# A nanobody against a *Nitrospina* carrier domain

The target is a carrier domain-containing protein from *Nitrospina* sp.: MSNVEIDREKIVSELIHFFQTEFPNPGIELTRTSDLPSLFLIDSLRVLTTVIHLEQQFGISLVESDINADIFQNIESLTNFVLTKLSTT

The starting nanobody, numbered sequentially along its chain: QVQLQESGGGLVQAGGSLRLSCAASGRTLSTYAFGWFRQAPGKEREFVAAVRRNGSPIYNADSVKGRFTISRDNAKNTVSLQMNSLKPEDTAVYYCAAILVRRGTYESDVYWGQGTQVTVSS

Every structure and outcome here comes from a model's prediction rather than an experiment.

## CDR3 and its CDR2 neighbors

Let's begin in the nanobody's CDR3, with Val101 to Leu and Glu107 to Gly. This variant ranks worse than the starting design, which remains our template. Leucine still meets target Ile52 and His53, but gives up valine's contact with Thr49 and its backbone hydrogen bond to Gln56. Gly107 gains a backbone bond to target Glu22, apparently too little compensation.

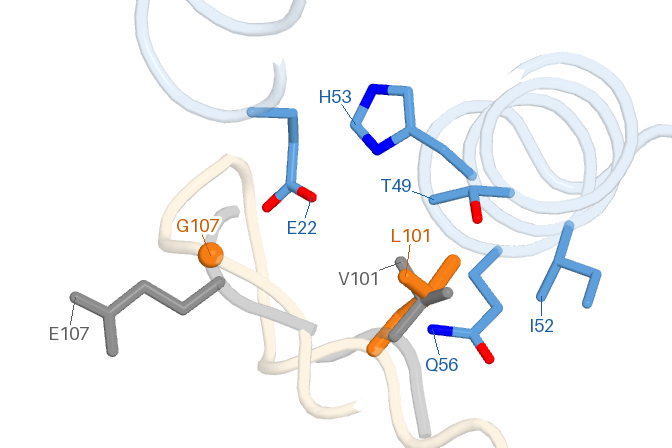
Val101 to Leu and Glu107 to Gly near target Glu22, Thr49, Ile52, His53 and Gln56, with old side chains gray, new ones orange and target residues blue. These views use one predicted model apiece and draw its polar contacts as dashes; only those that persist from model to model count as bonds in the text.

Now take Tyr59 to Phe in CDR2 and Ser108 to Glu in CDR3. Predicted affinity decreases. Phe59 lies against target Leu48, Glu64 and Ile67, without the earlier backbone bond to Glu64. Glu108 bonds to target Thr49, but puts a negative charge beside target Glu22, where serine offered a hydrogen bond. Repulsion may contribute.

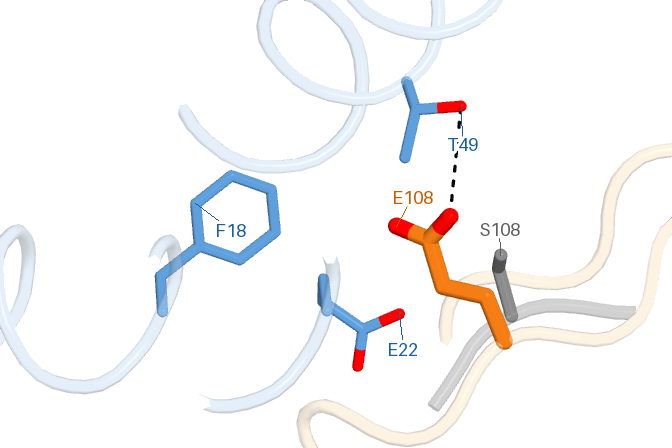
Ser108 to Glu, with target Phe18, Glu22 and Thr49.

Pairing Leu100 to Thr with Glu107 to Gly, both in CDR3, is expected to hurt badly. Neither position makes much contact before or after, yet binder Val101 leaves target Ile52 and binder Arg103 loses its bond to the Gln56 backbone. Perhaps the substitutions disturb the loop's shape.

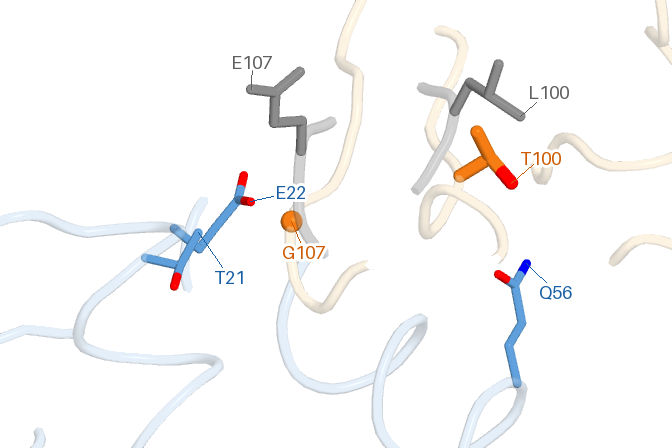
Glu107 to Gly and Leu100 to Thr, with target Thr21, Glu22 and Gln56.

Staying in CDR3, we have Arg103 to Pro, Thr105 to Ser and Glu107 to Arg. This variant scores above the template and replaces it. Proline surrenders arginine's contacts with target Gln56, and the other two positions only graze the target. Elsewhere, binder Ala33 reaches target Ile52, while Tyr59 trades its backbone bond to Glu64 for contact with Leu48 and Ile67. Proline may stiffen the loop, and Arg107 may suit nearby acidic Glu22, but we cannot separate these effects.

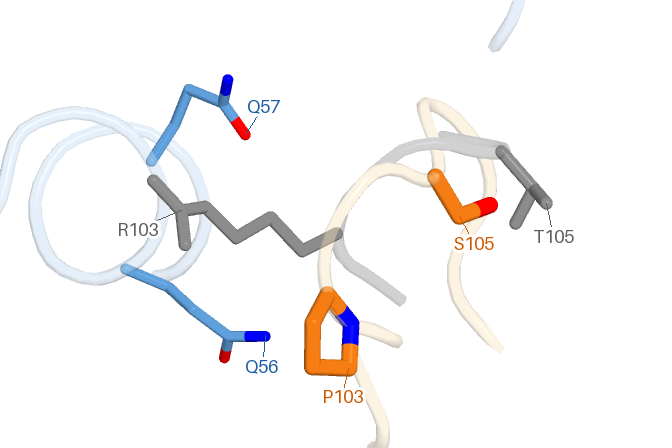
Arg103 to Pro and Thr105 to Ser, with target Gln56 and Gln57.

## The loops around target Val51 and Ile52

Ala33 to Thr in CDR1, together with Arg102 to Tyr in CDR3, is predicted to be advantageous, and both carry forward. Threonine rests on target Ile52, as alanine did, and might fill that space better. Position 102 has no lasting contact either way. Binder Tyr59 regains its backbone bond but sheds side-chain contacts, so the interface offers no clear explanation.

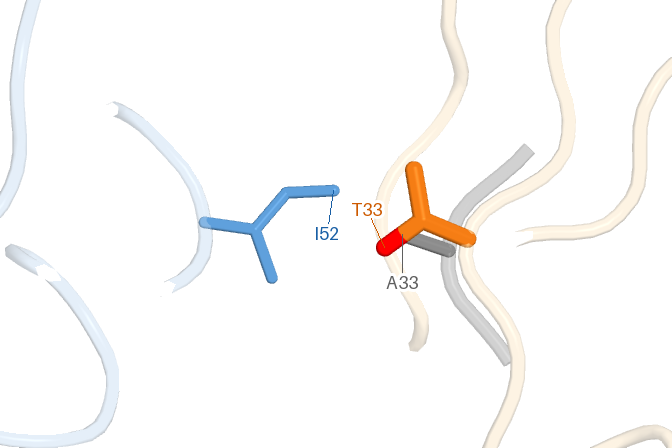
Ala33 to Thr, with target Ile52.

Next comes a single CDR2 substitution, Ile58 to Leu. Predicted affinity increases, making this our template. Isoleucine only skimmed the target, whereas leucine settles against its Val51. Binder Tyr59 also reaches Val51 and Leu48, and Arg53 meets target Gln56. Backbone bonds from binder Tyr59 and Val101 disappear, so the gain plausibly comes from a closer hydrophobic fit, with the side-chain branch moved one carbon outward.

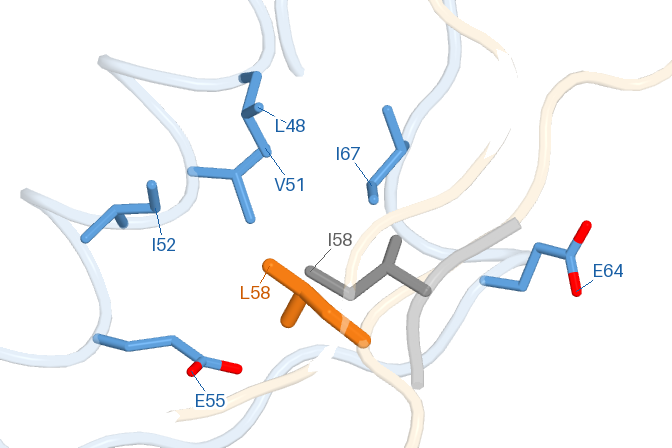
Ile58 to Leu, with target Leu48, Val51, Ile52, Glu55, Glu64 and Ile67.

## Around the rim of the interface

With Arg53 to Tyr in CDR2 and Ser108 to Lys in CDR3, the variant scores below the template. Tyr53 loses touch with target Gln56. Lysine forms a salt bridge to target Glu22 in place of serine's hydrogen bonds, while binder Ile99 and Val110 lose their contacts with Leu48 and Leu45. The longer side chain may pull CDR3 off those target leucines.

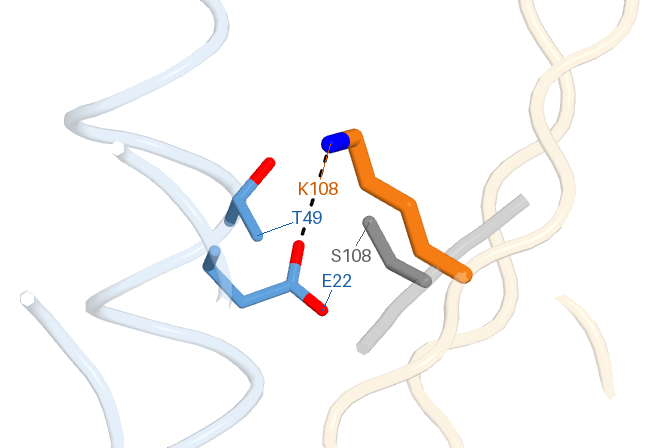
Ser108 to Lys, with target Glu22 and Thr49.

Combining Arg53 to Lys in CDR2 with Val101 to Ile and Gly104 to Lys in CDR3 leaves predicted affinity about level, so the template stays. Lys53 just brushes target Gln56, Ile101 keeps target Ile52 but loses His53, and Lys104 finds no stable partner. These contacts seem to have some slack.

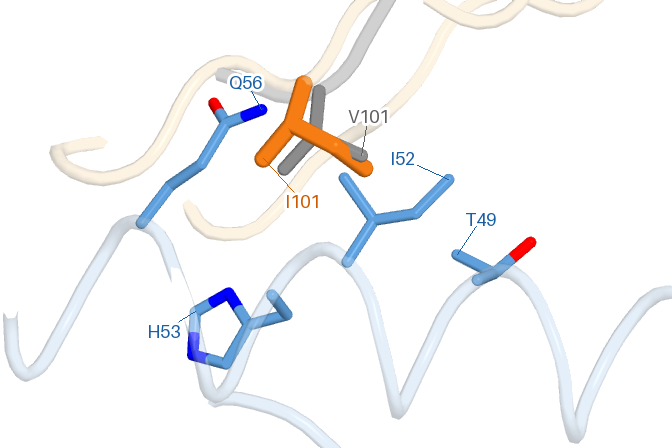
Val101 to Ile, with target Thr49, Ile52, His53 and Gln56.

Arg53 to His in CDR2 plus Val110 to Ala in CDR3 is predicted to be tolerated, without being adopted. Histidine lets go of target Gln56, and the smaller alanine hardly reaches Leu45. Binder Val101 recovers its backbone bond to Gln56, which may offset the losses.

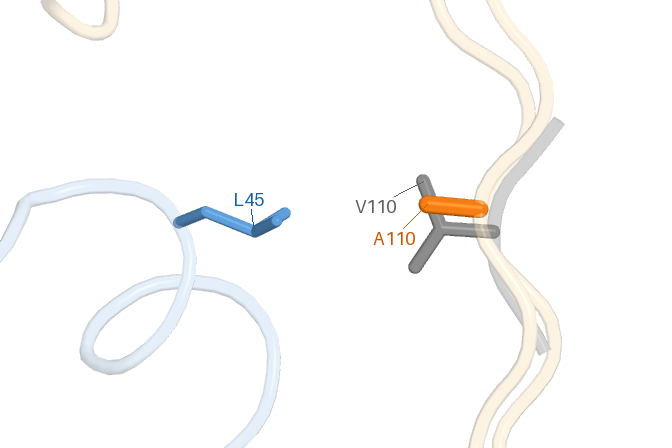
Val110 to Ala, with target Leu45.

What about Thr31 to Lys in CDR1 and Asn54 to Asp in CDR2? The variant ranks about even, and we keep the template. Neither position engages the target before or after, which probably explains why the new charges matter so little.

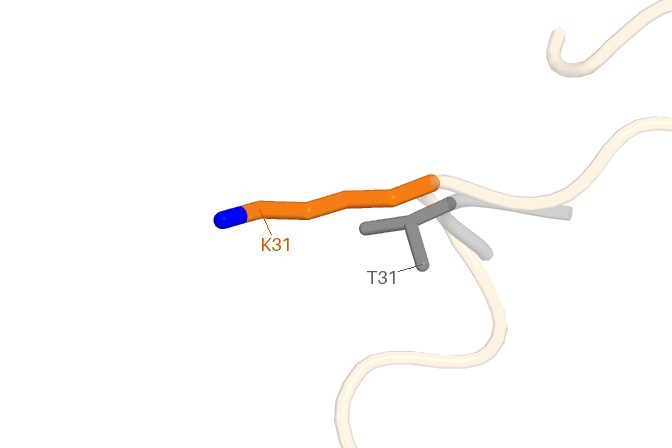
Thr31 to Lys, with no target residue close enough to draw.

## The CDR2 face and the CDR3 loop

Within CDR2, Arg52 to Ile, Arg53 to Ile and Tyr59 to Trp are together predicted to be severely damaging. Binder Arg52 made a salt bridge to target Glu55 and a hydrogen bond to the backbone of target Leu62. Isoleucine touches Glu55 but can form neither. The binder's Ile53 only grazes Gln56, and Trp59 keeps tyrosine's partners, although Leu58 leaves Val51. The lost polar bonds are the likeliest cause.

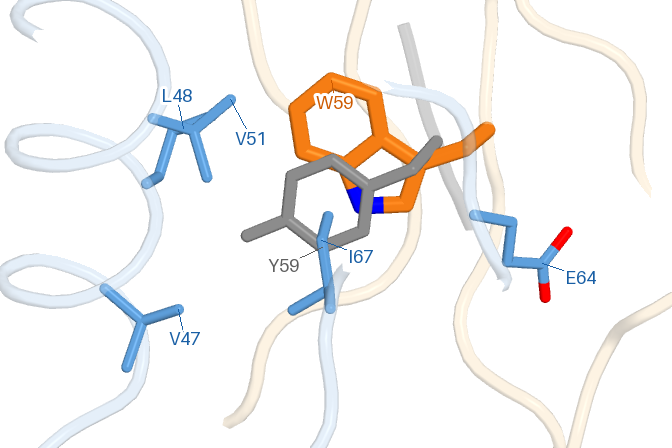
Tyr59 to Trp, with target Val47, Leu48, Val51, Glu64 and Ile67.

Another variant joins Leu58 to Pro in CDR2 with Gly104 to Ala and Arg107 to Asp in CDR3. It ranks far worse. Proline abandons target Val51, and neighboring Tyr59 loses target Leu48. Ala104 makes no lasting contact, while Asp107 brings negative charge near target Glu22. A distorted CDR2 and repulsion could both contribute.

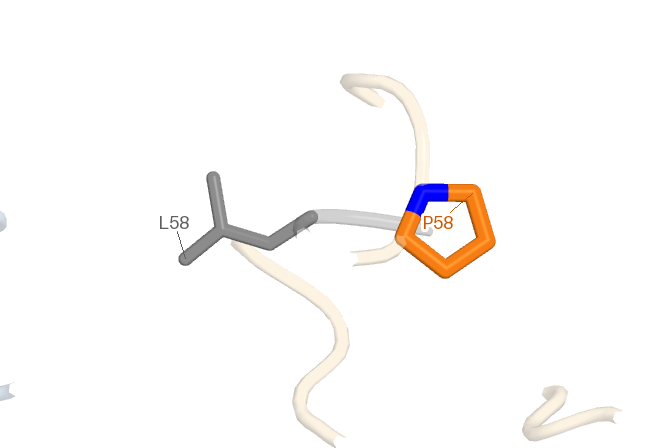
Leu58 to Pro, with the old binder overlaid on the new pose and no target residue near enough to draw.

For Gly104 to Ser with Tyr106 to Met in CDR3, predicted affinity is essentially unchanged, and the template stands. Methionine still covers target Glu14, His17, Phe18 and Thr21, though tyrosine's bond to Glu14 and contact with His53 are gone. Ser104 stays clear of the target. Covering this patch may matter more than having an aromatic ring.

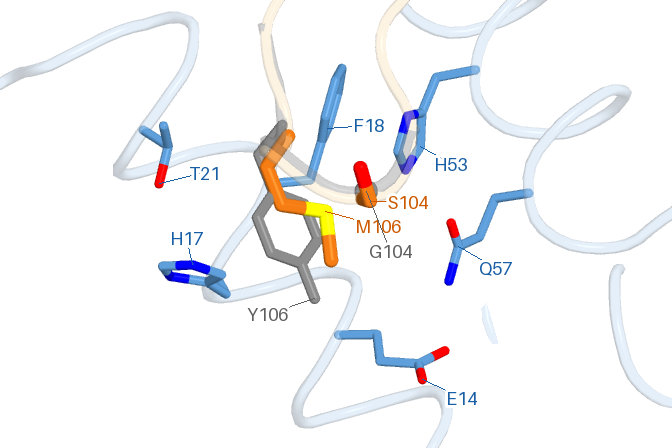
Tyr106 to Met and Gly104 to Ser, with target Glu14, His17, Phe18, Thr21, His53 and Gln57.

Thr33 to Tyr, Tyr59 to Arg and Gly104 to Val, one in each CDR, are jointly expected to hurt. Tyr33 keeps target Ile52 and adds Gln56 and a bond to Glu55, while Val104 stays peripheral. Arg59 forms a salt bridge with target Glu64 but uncovers Leu48 and Val51, and binder Ile99 also leaves Leu48. The new polar bonds seemingly cannot repay that lost hydrophobic contact.

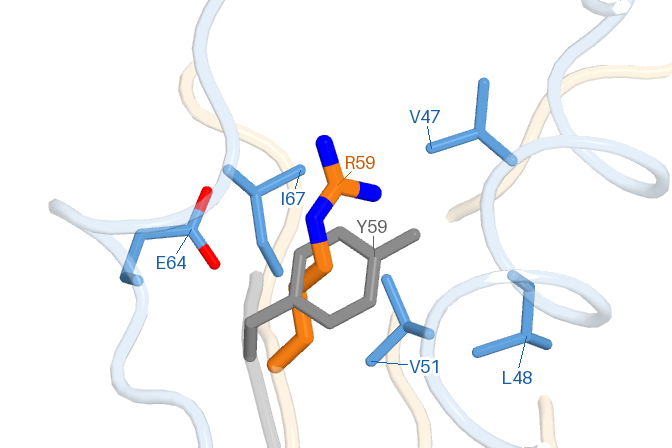
Tyr59 to Arg, with target Val47, Leu48, Val51, Glu64 and Ile67.

Alone, Ile99 to Val in CDR3 is predicted to be tolerated, and the template is retained. The shorter side chain keeps target Ile52 but misses Leu48, which binder Ala50 also leaves. Other binder residues still cover Leu48, perhaps cushioning the loss.

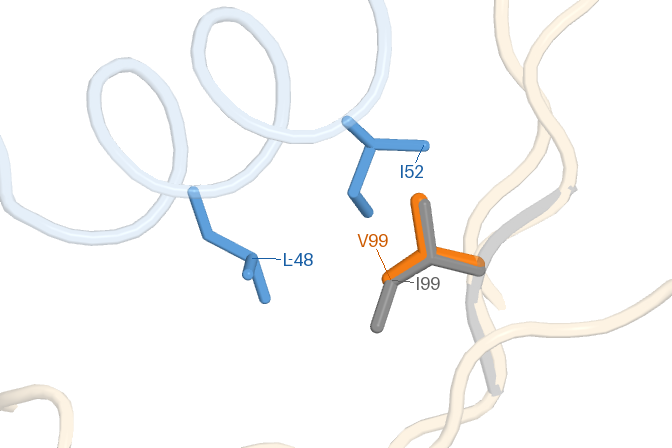
Ile99 to Val, with target Leu48 and Ile52.

Arg52 to Phe, a single change in CDR2, scores far below the template. The ring touches target Leu48, Val51, Ile52 and Glu55, but cannot make arginine's salt bridge to Glu55 or bond to the Leu62 backbone. Binder Leu58 and Tyr59 also lose Val51. As with isoleucine here, hydrophobic contact appears a poor replacement for those polar bonds.

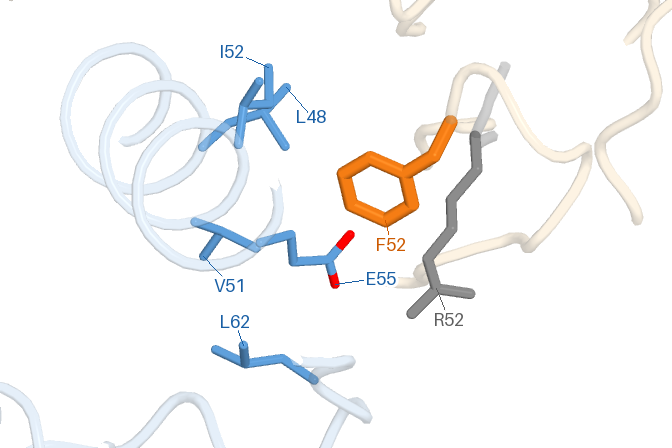
Arg52 to Phe, with target Leu48, Val51, Ile52, Glu55 and Leu62.

## What this target wants

The best design carries Ala33 to Thr, Ile58 to Leu, Arg102 to Tyr, Arg103 to Pro, Thr105 to Ser and Glu107 to Arg. It ranks far better than the start, with a confidently predicted interface.

Its sequence is: QVQLQESGGGLVQAGGSLRLSCAASGRTLSTYTFGWFRQAPGKEREFVAAVRRNGSPLYNADSVKGRFTISRDNAKNTVSLQMNSLKPEDTAVYYCAAILVYPGSYRSDVYWGQGTQVTVSS

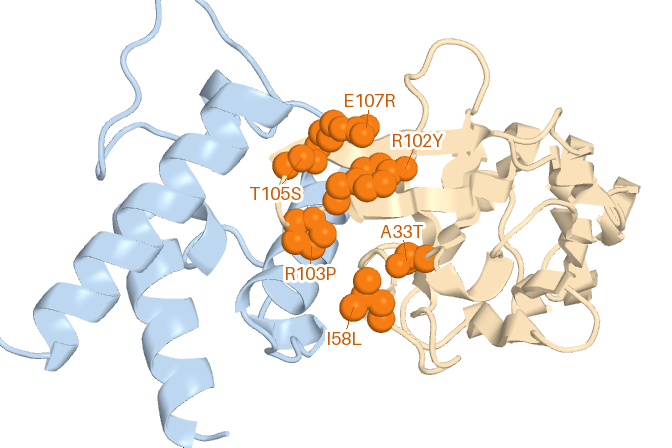
The whole final complex, target pale blue and binder pale orange, with side chains that differ from the start as orange spheres.

The predictions favor hydrophobic cover over the target's helical Leu45, Leu48, Val51 and Ile52. Binder framework residues Phe37 and Phe47 supply it alongside Thr33, Leu58, Tyr59, Ile99 and Val101, with the clearest support for leucine at 58. Beside that patch, they strongly favor the binder's Arg52, bonded to target Glu55 and the Leu62 backbone.

In CDR3, they favor a small hydrogen-bonding serine at 108, facing target Glu22, and accept tyrosine or methionine at 106, over Phe18. Binder positions 31, 53, 54, 99 and 110 allow some variation.

Above all, the predictions argue against a hydrophobic residue at binder position 52. More tentatively, since these substitutions came with others, they disfavor proline at 58, replacing Tyr59, glycine or aspartate at 107, long charged side chains at 108, and gaining a salt bridge at the cost of hydrophobic cover.